Binder design against a Biomphalaria Stn1 C-terminal domain-containing protein

The target was an Stn1 C-terminal domain-containing protein from Biomphalaria.

Target sequence: MCILMQKDASAKTDDLETAKRDALETLTSVLLHLESSNGCVLSRPGQIFEVIRPGCPLANKVMAIINEACAGGKNAERGCHRLQVEDTLRRSRDYSSVPACVVTYLLDCLETSSDLFMSEPQRYMALQT

Starting minibinder: SEREKEIKKEIRELVAEFVEIAMKFPDPSNEEIDELLKKLDRLEELKKKLGISGNMKKAKKQLKKIKKLMS

Structure prediction before any mutation:
């Protein structure tokens, strides 16, 4: 019975591992589709996906950009334009390749969570409380 | 519309949960696969309500195959 058990276990393990690899590839394609269609995830180097939500690393970066932009000048009165957020991210070390749809999704999330206020179309200000 | 905003909010929350479970691959539990299947079904339903194309048939089929092989 030892030969039969080892043979059966080995065959089942190979099929299972193949099915897992296929599923992982398909799930990755689903996540890439969600990134491009909804902007709710961000693909990162190393086959990592960041979930876009308040408090995530990208969210913290964007909040810092908006707060700094609104610290003085015309942005203090009107709010930080979305294009300035995107331009600043493009020049950053870690977020130079963030798709526009991800920025859109994130700004919507932060407004919904009351972290941001849309003062004018495409202009945002931080809500202190 | 307000109905669209509500559906989009549910999609956002659903996707966040989906990603957290999907990151358990290649070693998800049977229960985690069940959760992924439920979330894919709900995601398809919500996208249809928004009139957005997109089916998850391939992903669901592959997850069901894994469950069969794990049993």
């Amino acid at each position: 019975m030892c030969i039969l058990m080892q043979k059966d276990a080995s065959a089942k393990t190979d099929d299972l591992e193949t099915a897992k690899r296929d599923a992982l590839e398909t799930l990755t394609s689903v996540l890439l589709h969600l990134e491009s269609s909804n902007g709710c995830v961000l693909s990162r180097p190393g086959q990592i996906f960041e979930v876009i939500r308040p408090g995530c690393p990208l969210a913290n970066k964007v909040m810092a950009i908006i707060n700094e932009a609104c610290a003085g000048g015309k942005n203090a009165e009107r709010g930080c334009h979305r294009l300035q957020v995107e331009d600043t991210l493009r020049r950053s070390r870690d977020y130079s390749s963030v798709p526009a749809c991800v920025v859109t999704y994130l700004l919507d999330c932060l407004e919904t969570s009351s972290d941001l206020f849309m003062s004018e179309p495409q202009r945002y200000m931080a809500l202190q409380t | 519309s307000e109905r669209e905003k509500e559906i989009k909010k549910e999609i956002r929350e659903l996707v966040a949960e989906f990603v957290e479970i999907a990151m358990k691959f290649p070693d998800p539990s049977n229960e985690e696969i069940d959760e992924l299947l439920k979330k894919l079904d709900r995601l398809e339903e919500l996208k249809k309500k928004l009139g957005i194309s997109g089916n998850m048939k391939k992903a669901k089929k592959q997850l069901k195959k894994i469950k069969k092989l794990m049993s």

All structures and binding changes below were computed from modelled interfaces, and none was measured.

The first mutant, p.Gln62Ile in helix 3 of the binder, was predicted to be damaging. Glutamine had lain against the target's Asp22, Ala23 and Thr26 and hydrogen-bonded to Thr26. Isoleucine, branched and nonpolar, kept only the packing on Thr26. The binder shifted, and contacts elsewhere along helix 3 disappeared. The starting design remained the parent, the design on which each new mutation was made.

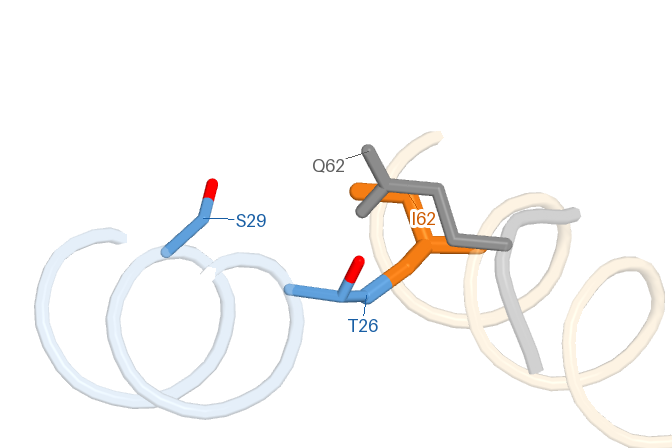
p.Gln62Ile near target Thr26 and Ser29, with the old binder overlaid on the new pose, the old side chain gray, the new one orange and target residues blue. Each close-up shows one of several predicted models, with close polar atoms joined by dashes; some don't hold up in repeat predictions, and the text doesn't count them.

In helix 2, p.Asn30Pro was predicted to be tolerated. Neither residue made steady contact with the target. A distant hydrogen bond from the binder's Ser71 to the target's Lys12 vanished at no evident cost. Like every neutral mutation, this one was not carried forward.

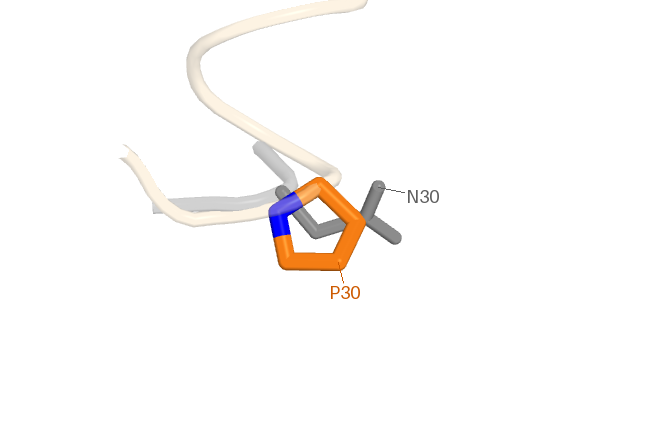
p.Asn30Pro, with no target residue close enough to draw.

The helix 3 mutant p.Leu69Arg underperformed in silico. Leucine had rested on the target's Asp15 and Leu16, whereas arginine formed a salt bridge with Asp22. The binder moved, and its Met56 and Lys58 lost their target contacts. An exposed ion pair was apparently poor compensation for the lost packing.

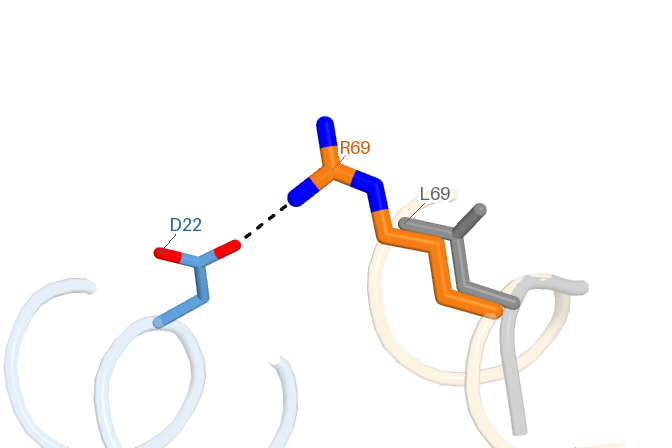
p.Leu69Arg with target Asp22, the old binder overlaid on the new pose.

At the binder's C-terminus, p.Ser71Gly was computed to be neutral. The backbone hydrogen bond to the target's Lys12 was lost, again suggesting that it contributed little.

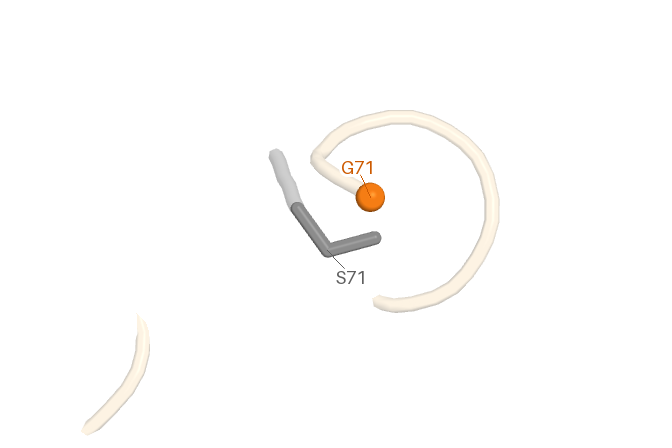
p.Ser71Gly, with no target residue within drawing range.

The mutation p.Ala59Gly, in helix 3, was predicted to weaken binding. Alanine had only grazed the target's Thr26 and Val30, and glycine grazed Thr26 alone. The binder's Gln62 also lost its hydrogen bond to Thr26. Glycine favors helices less than alanine does, so removing the methyl group may have loosened this segment.

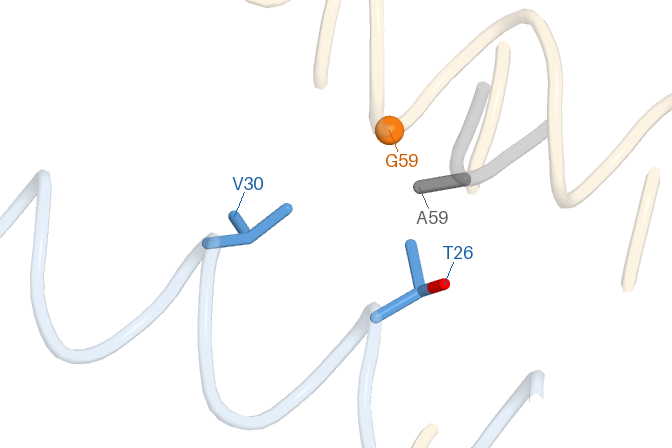
p.Ala59Gly beside target Thr26 and Val30.

With p.Gln62Lys, predicted binding was essentially unchanged. Lysine gave up the hydrogen bond but still covered the target's Asp22, Ala23 and Thr26. Keeping that footprint seemed sufficient to match glutamine.

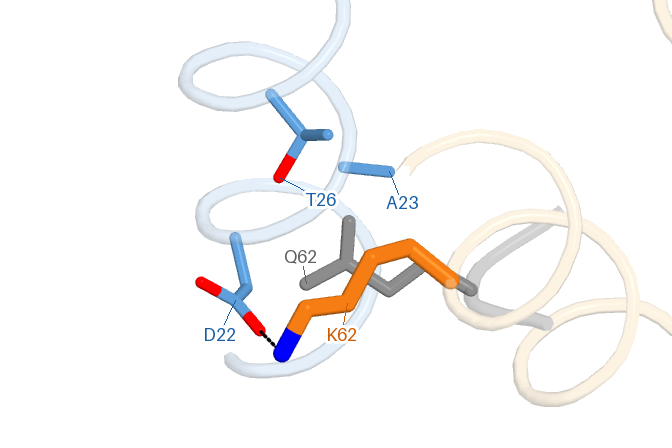
p.Gln62Lys with target Asp22, Ala23 and Thr26.

One helical turn further on, p.Lys65Arg was predicted to be tolerated. Both side chains are long and positively charged, and both lay against the target's Ala19.

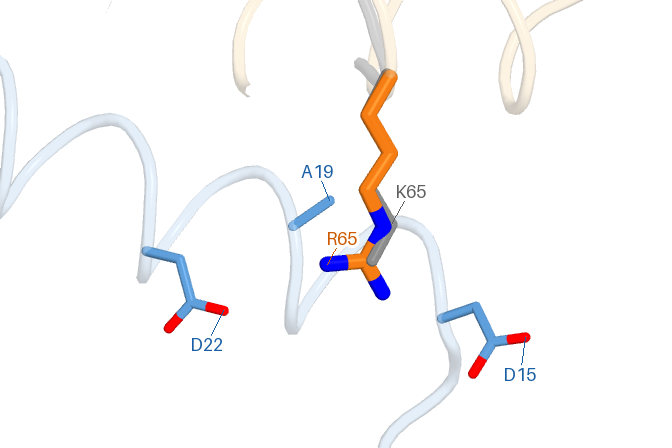
p.Lys65Arg among target Asp15, Ala19 and Asp22.

In helix 1, p.Phe18Asp was computed to be unfavorable. The aromatic ring had covered a hydrophobic patch formed by the target's Leu27, Val30 and Leu31. Aspartate made no steady contact, and the binder's Phe25 also lost its hold on Leu27. A short, charged side chain was probably unable either to reach or to complement this surface.

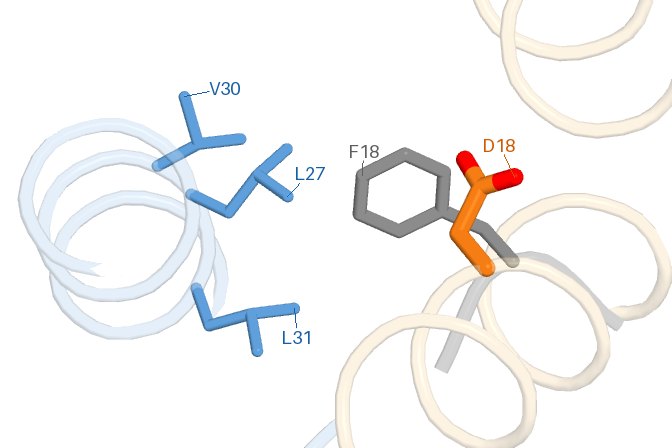
p.Phe18Asp facing target Leu27, Val30 and Leu31.

The mutant p.Gln62Met underperformed its parent in silico. Methionine kept contact with the target's Asp22 but left Ala23 and Thr26, and the binder's Lys47, Met56 and Ile66 each lost an interaction. Like isoleucine, it covered only part of glutamine's footprint, which may explain why both did worse than lysine.

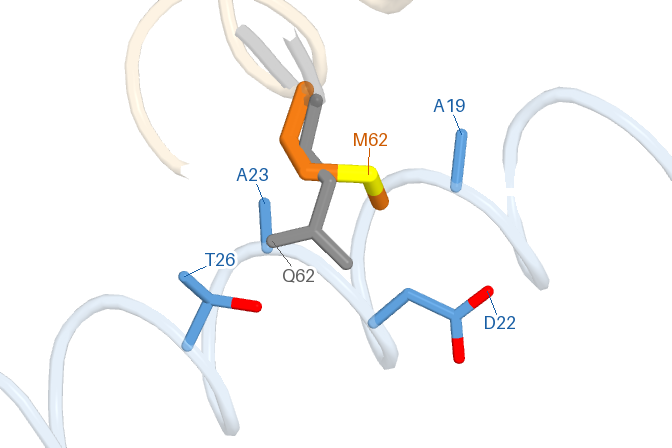
p.Gln62Met with target Ala19, Asp22, Ala23 and Thr26.

In the loop leading into helix 3, p.Asn55Pro was predicted to be advantageous. Asparagine had made no steady contact, but proline nestled against the target's Ser29, Val30 and His33. The binder's Leu40 also reached target Val30, and its Lys47 gained a hydrogen bond to target Ser37. The proline ring probably supplied nonpolar surface while stiffening the loop. This mutant became the parent.

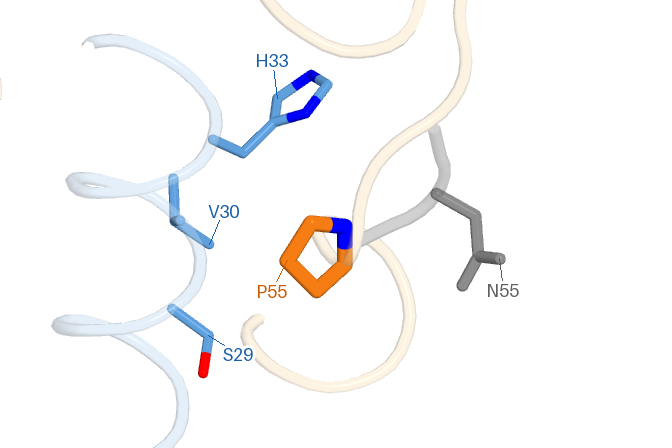
p.Asn55Pro against target Ser29, Val30 and His33, the old binder overlaid on the new pose.

On that background, p.Phe18Ile was predicted to weaken binding. Phenylalanine had touched the target's Leu27 and Leu31, while isoleucine held no steady contact. New packing by the binder's Leu36 and Leu43 did not make up the loss, and its Asp27 came near the like-charged target Glu17. Hydrophobicity alone seemed insufficient here without the ring's reach.

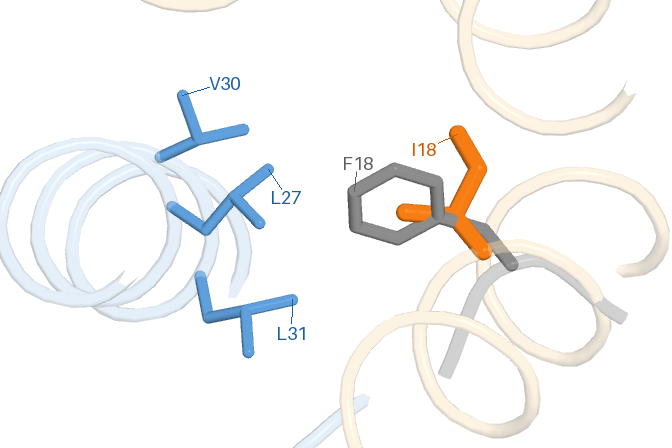
p.Phe18Ile opposite target Leu27, Val30 and Leu31.

The mutation p.Gln62Phe was computed to be neutral. The ring could not replace the hydrogen bond, but it spanned the target's Asp22, Ala23 and Thr26, and the binder's Ala59 gained contact with Thr26. The site evidently had room for bulk without rewarding it.

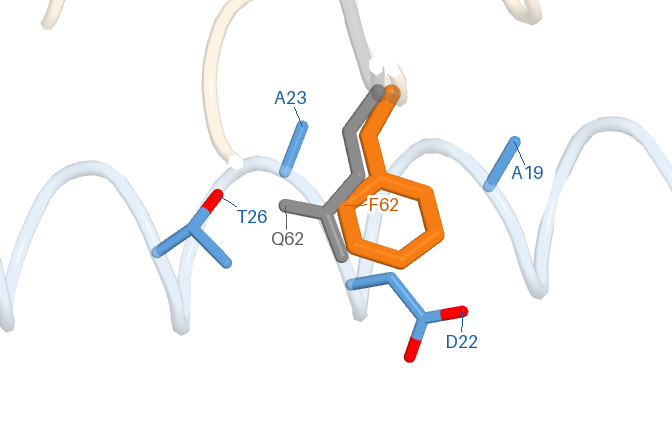
p.Gln62Phe with target Ala19, Asp22, Ala23 and Thr26.

The mutant p.Gln62Asn outperformed the parent in silico. Asparagine kept the packing on the target's Asp22 and Ala23 and the hydrogen bond to Thr26, and added a hydrogen bond to the Asp22 backbone. The binder's Ala59 and Leu63 gained contact with target Thr26 and Leu27, respectively. A polar side chain shorter by one methylene may have let helix 3 settle closer. This became the parent, carrying Pro55 and Asn62.

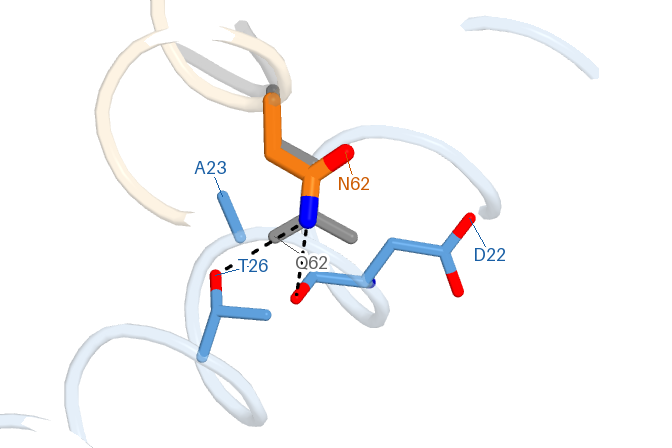
p.Gln62Asn beside target Asp22, Ala23 and Thr26.

In the loop after helix 1, p.Pro26Trp was predicted to be damaging. The proline backbone had hydrogen-bonded to the target's Lys20. Tryptophan lost that bond and found no steady partner, and the binder's Met56 left target Val30. Proline had perhaps held the loop in a shape that presented its backbone to the lysine.

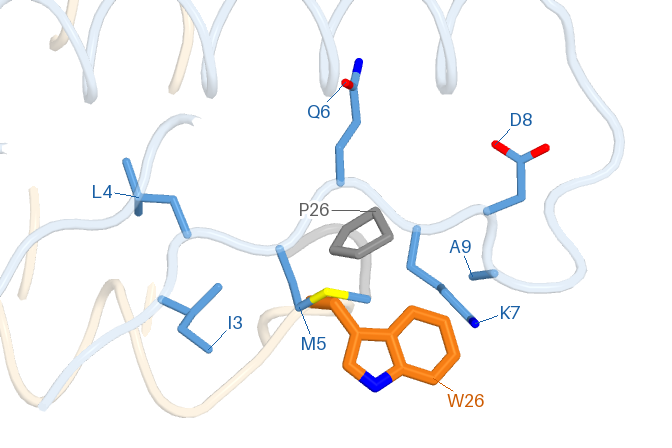
p.Pro26Trp with the target segment from Ile3 to Ala9.

The helix 1 mutation p.Arg12Gly was predicted to strengthen binding by a large margin. Arginine had leaned on the target's Tyr105, whereas glycine only brushed Asn38, Cys40 and Tyr105. The new contacts came from neighbors: the binder's Lys8 and Ile11 packed against target Asn38, and Lys8 formed a backbone hydrogen bond with it. Binder Phe18 lost contact with target Val30, and binder Lys47 lost a hydrogen bond to Asn38. Removing the long side chain probably let helix 1 approach the target, outweighing these losses and glycine's usual cost in a helix. This mutant, with Gly12, Pro55 and Asn62, became the parent.

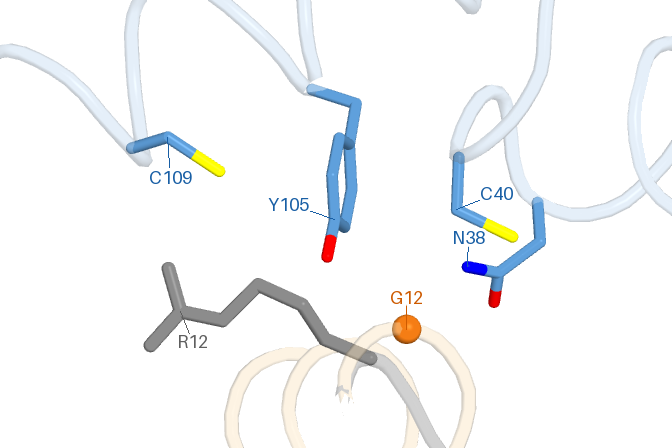
p.Arg12Gly near target Asn38, Cys40, Tyr105 and Cys109.

For p.Asn62Asp, predicted binding stayed about level. Aspartate retained the packing on the target's Ala23 and the hydrogen bond to Thr26, but lost its interactions with Asp22. The bond to the Asp22 backbone therefore seemed dispensable, and asparagine's advantage more likely came from being short and polar.

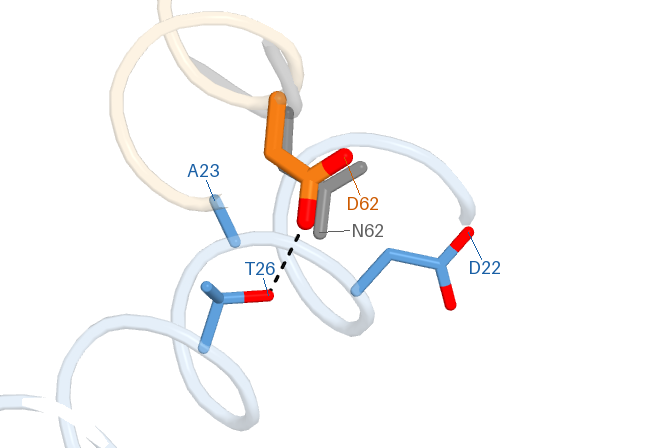
p.Asn62Asp with target Asp22, Ala23 and Thr26.

In helix 3, p.Ile66Val was predicted to be tolerated. Valine touched the target's Ala19 and Lys20 just as isoleucine had, so the extra carbon appeared unnecessary.

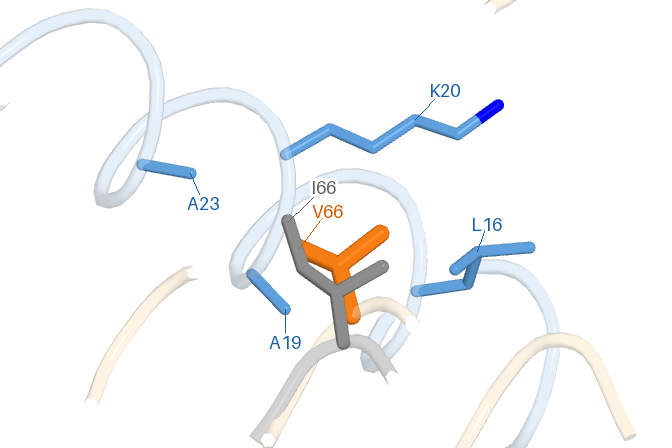
p.Ile66Val among target Leu16, Ala19, Lys20 and Ala23.

The loop mutant p.Gly54Val performed on a par with the parent in silico. Valine packed on the target's His33, which glycine had only skimmed, but the binder's Leu40, Lys47 and Pro55 each lost a contact. The gain and losses may have cancelled.

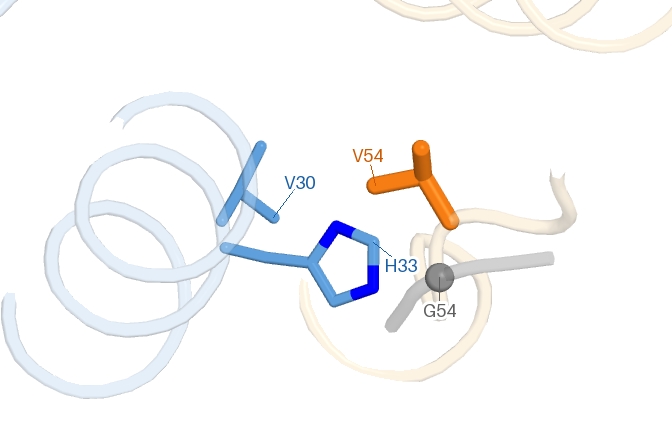
p.Gly54Val near target Val30 and His33.

In the same loop, p.Ser53Asn was computed to be neutral. Both small polar residues made only glancing contact with the target's His33.

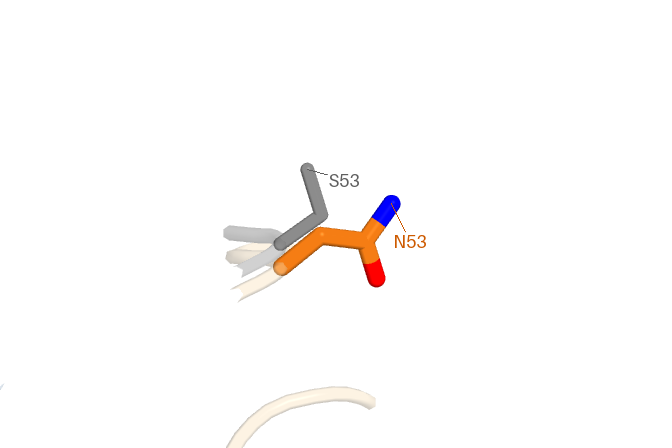
p.Ser53Asn, with no target residue near enough to show.

The best design overall combined p.Asn55Pro, p.Gln62Asn and p.Arg12Gly. It far outperformed the starting design in silico, and its interface was predicted with confidence.

Final sequence: SEREKEIKKEIGELVAEFVEIAMKFPDPSNEEIDELLKKLDRLEELKKKLGISGPMKKAKKNLKKIKKLMS

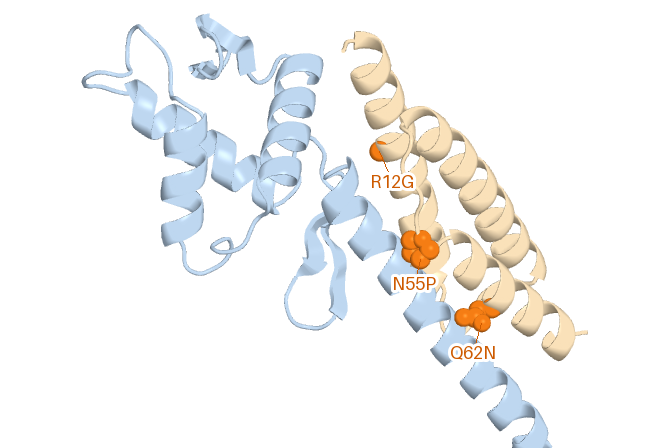
The final complex, with the target pale blue, the binder pale orange and the side chains that differ from the start as orange spheres.

Overall, the predictions favored a binder that fitted closely along the target helix running from Asp15 to Ser37. Its hydrophobic center, Leu27, Val30, Leu31 and Leu34, was covered by nonpolar binder residues including Val15, Phe18, Val19, Phe25, Leu40, Leu43 and Met56. Of these, only Phe18 was varied, and the aromatic ring was preferred. Toward one end, the target's Lys20 took a backbone hydrogen bond from binder Pro26 and a salt bridge from binder Asp27, while target Asp15 and Leu16 were better served by leucine than arginine at binder position 69.

The predicted gains came from compact residues: glycine at binder position 12 near target Asn38 and Tyr105, proline at 55 against target Ser29, Val30 and His33, and a short polar side chain at 62 that hydrogen-bonded to target Thr26. Binder positions 30, 53, 54, 65, 66 and 71 accepted the substitutions tried. The predictions argued against arginine at 12 or 69, aspartate or isoleucine at 18, tryptophan at 26, glycine at 59, and residues at 62 that, like isoleucine and methionine, lost touch with the target's Ala23.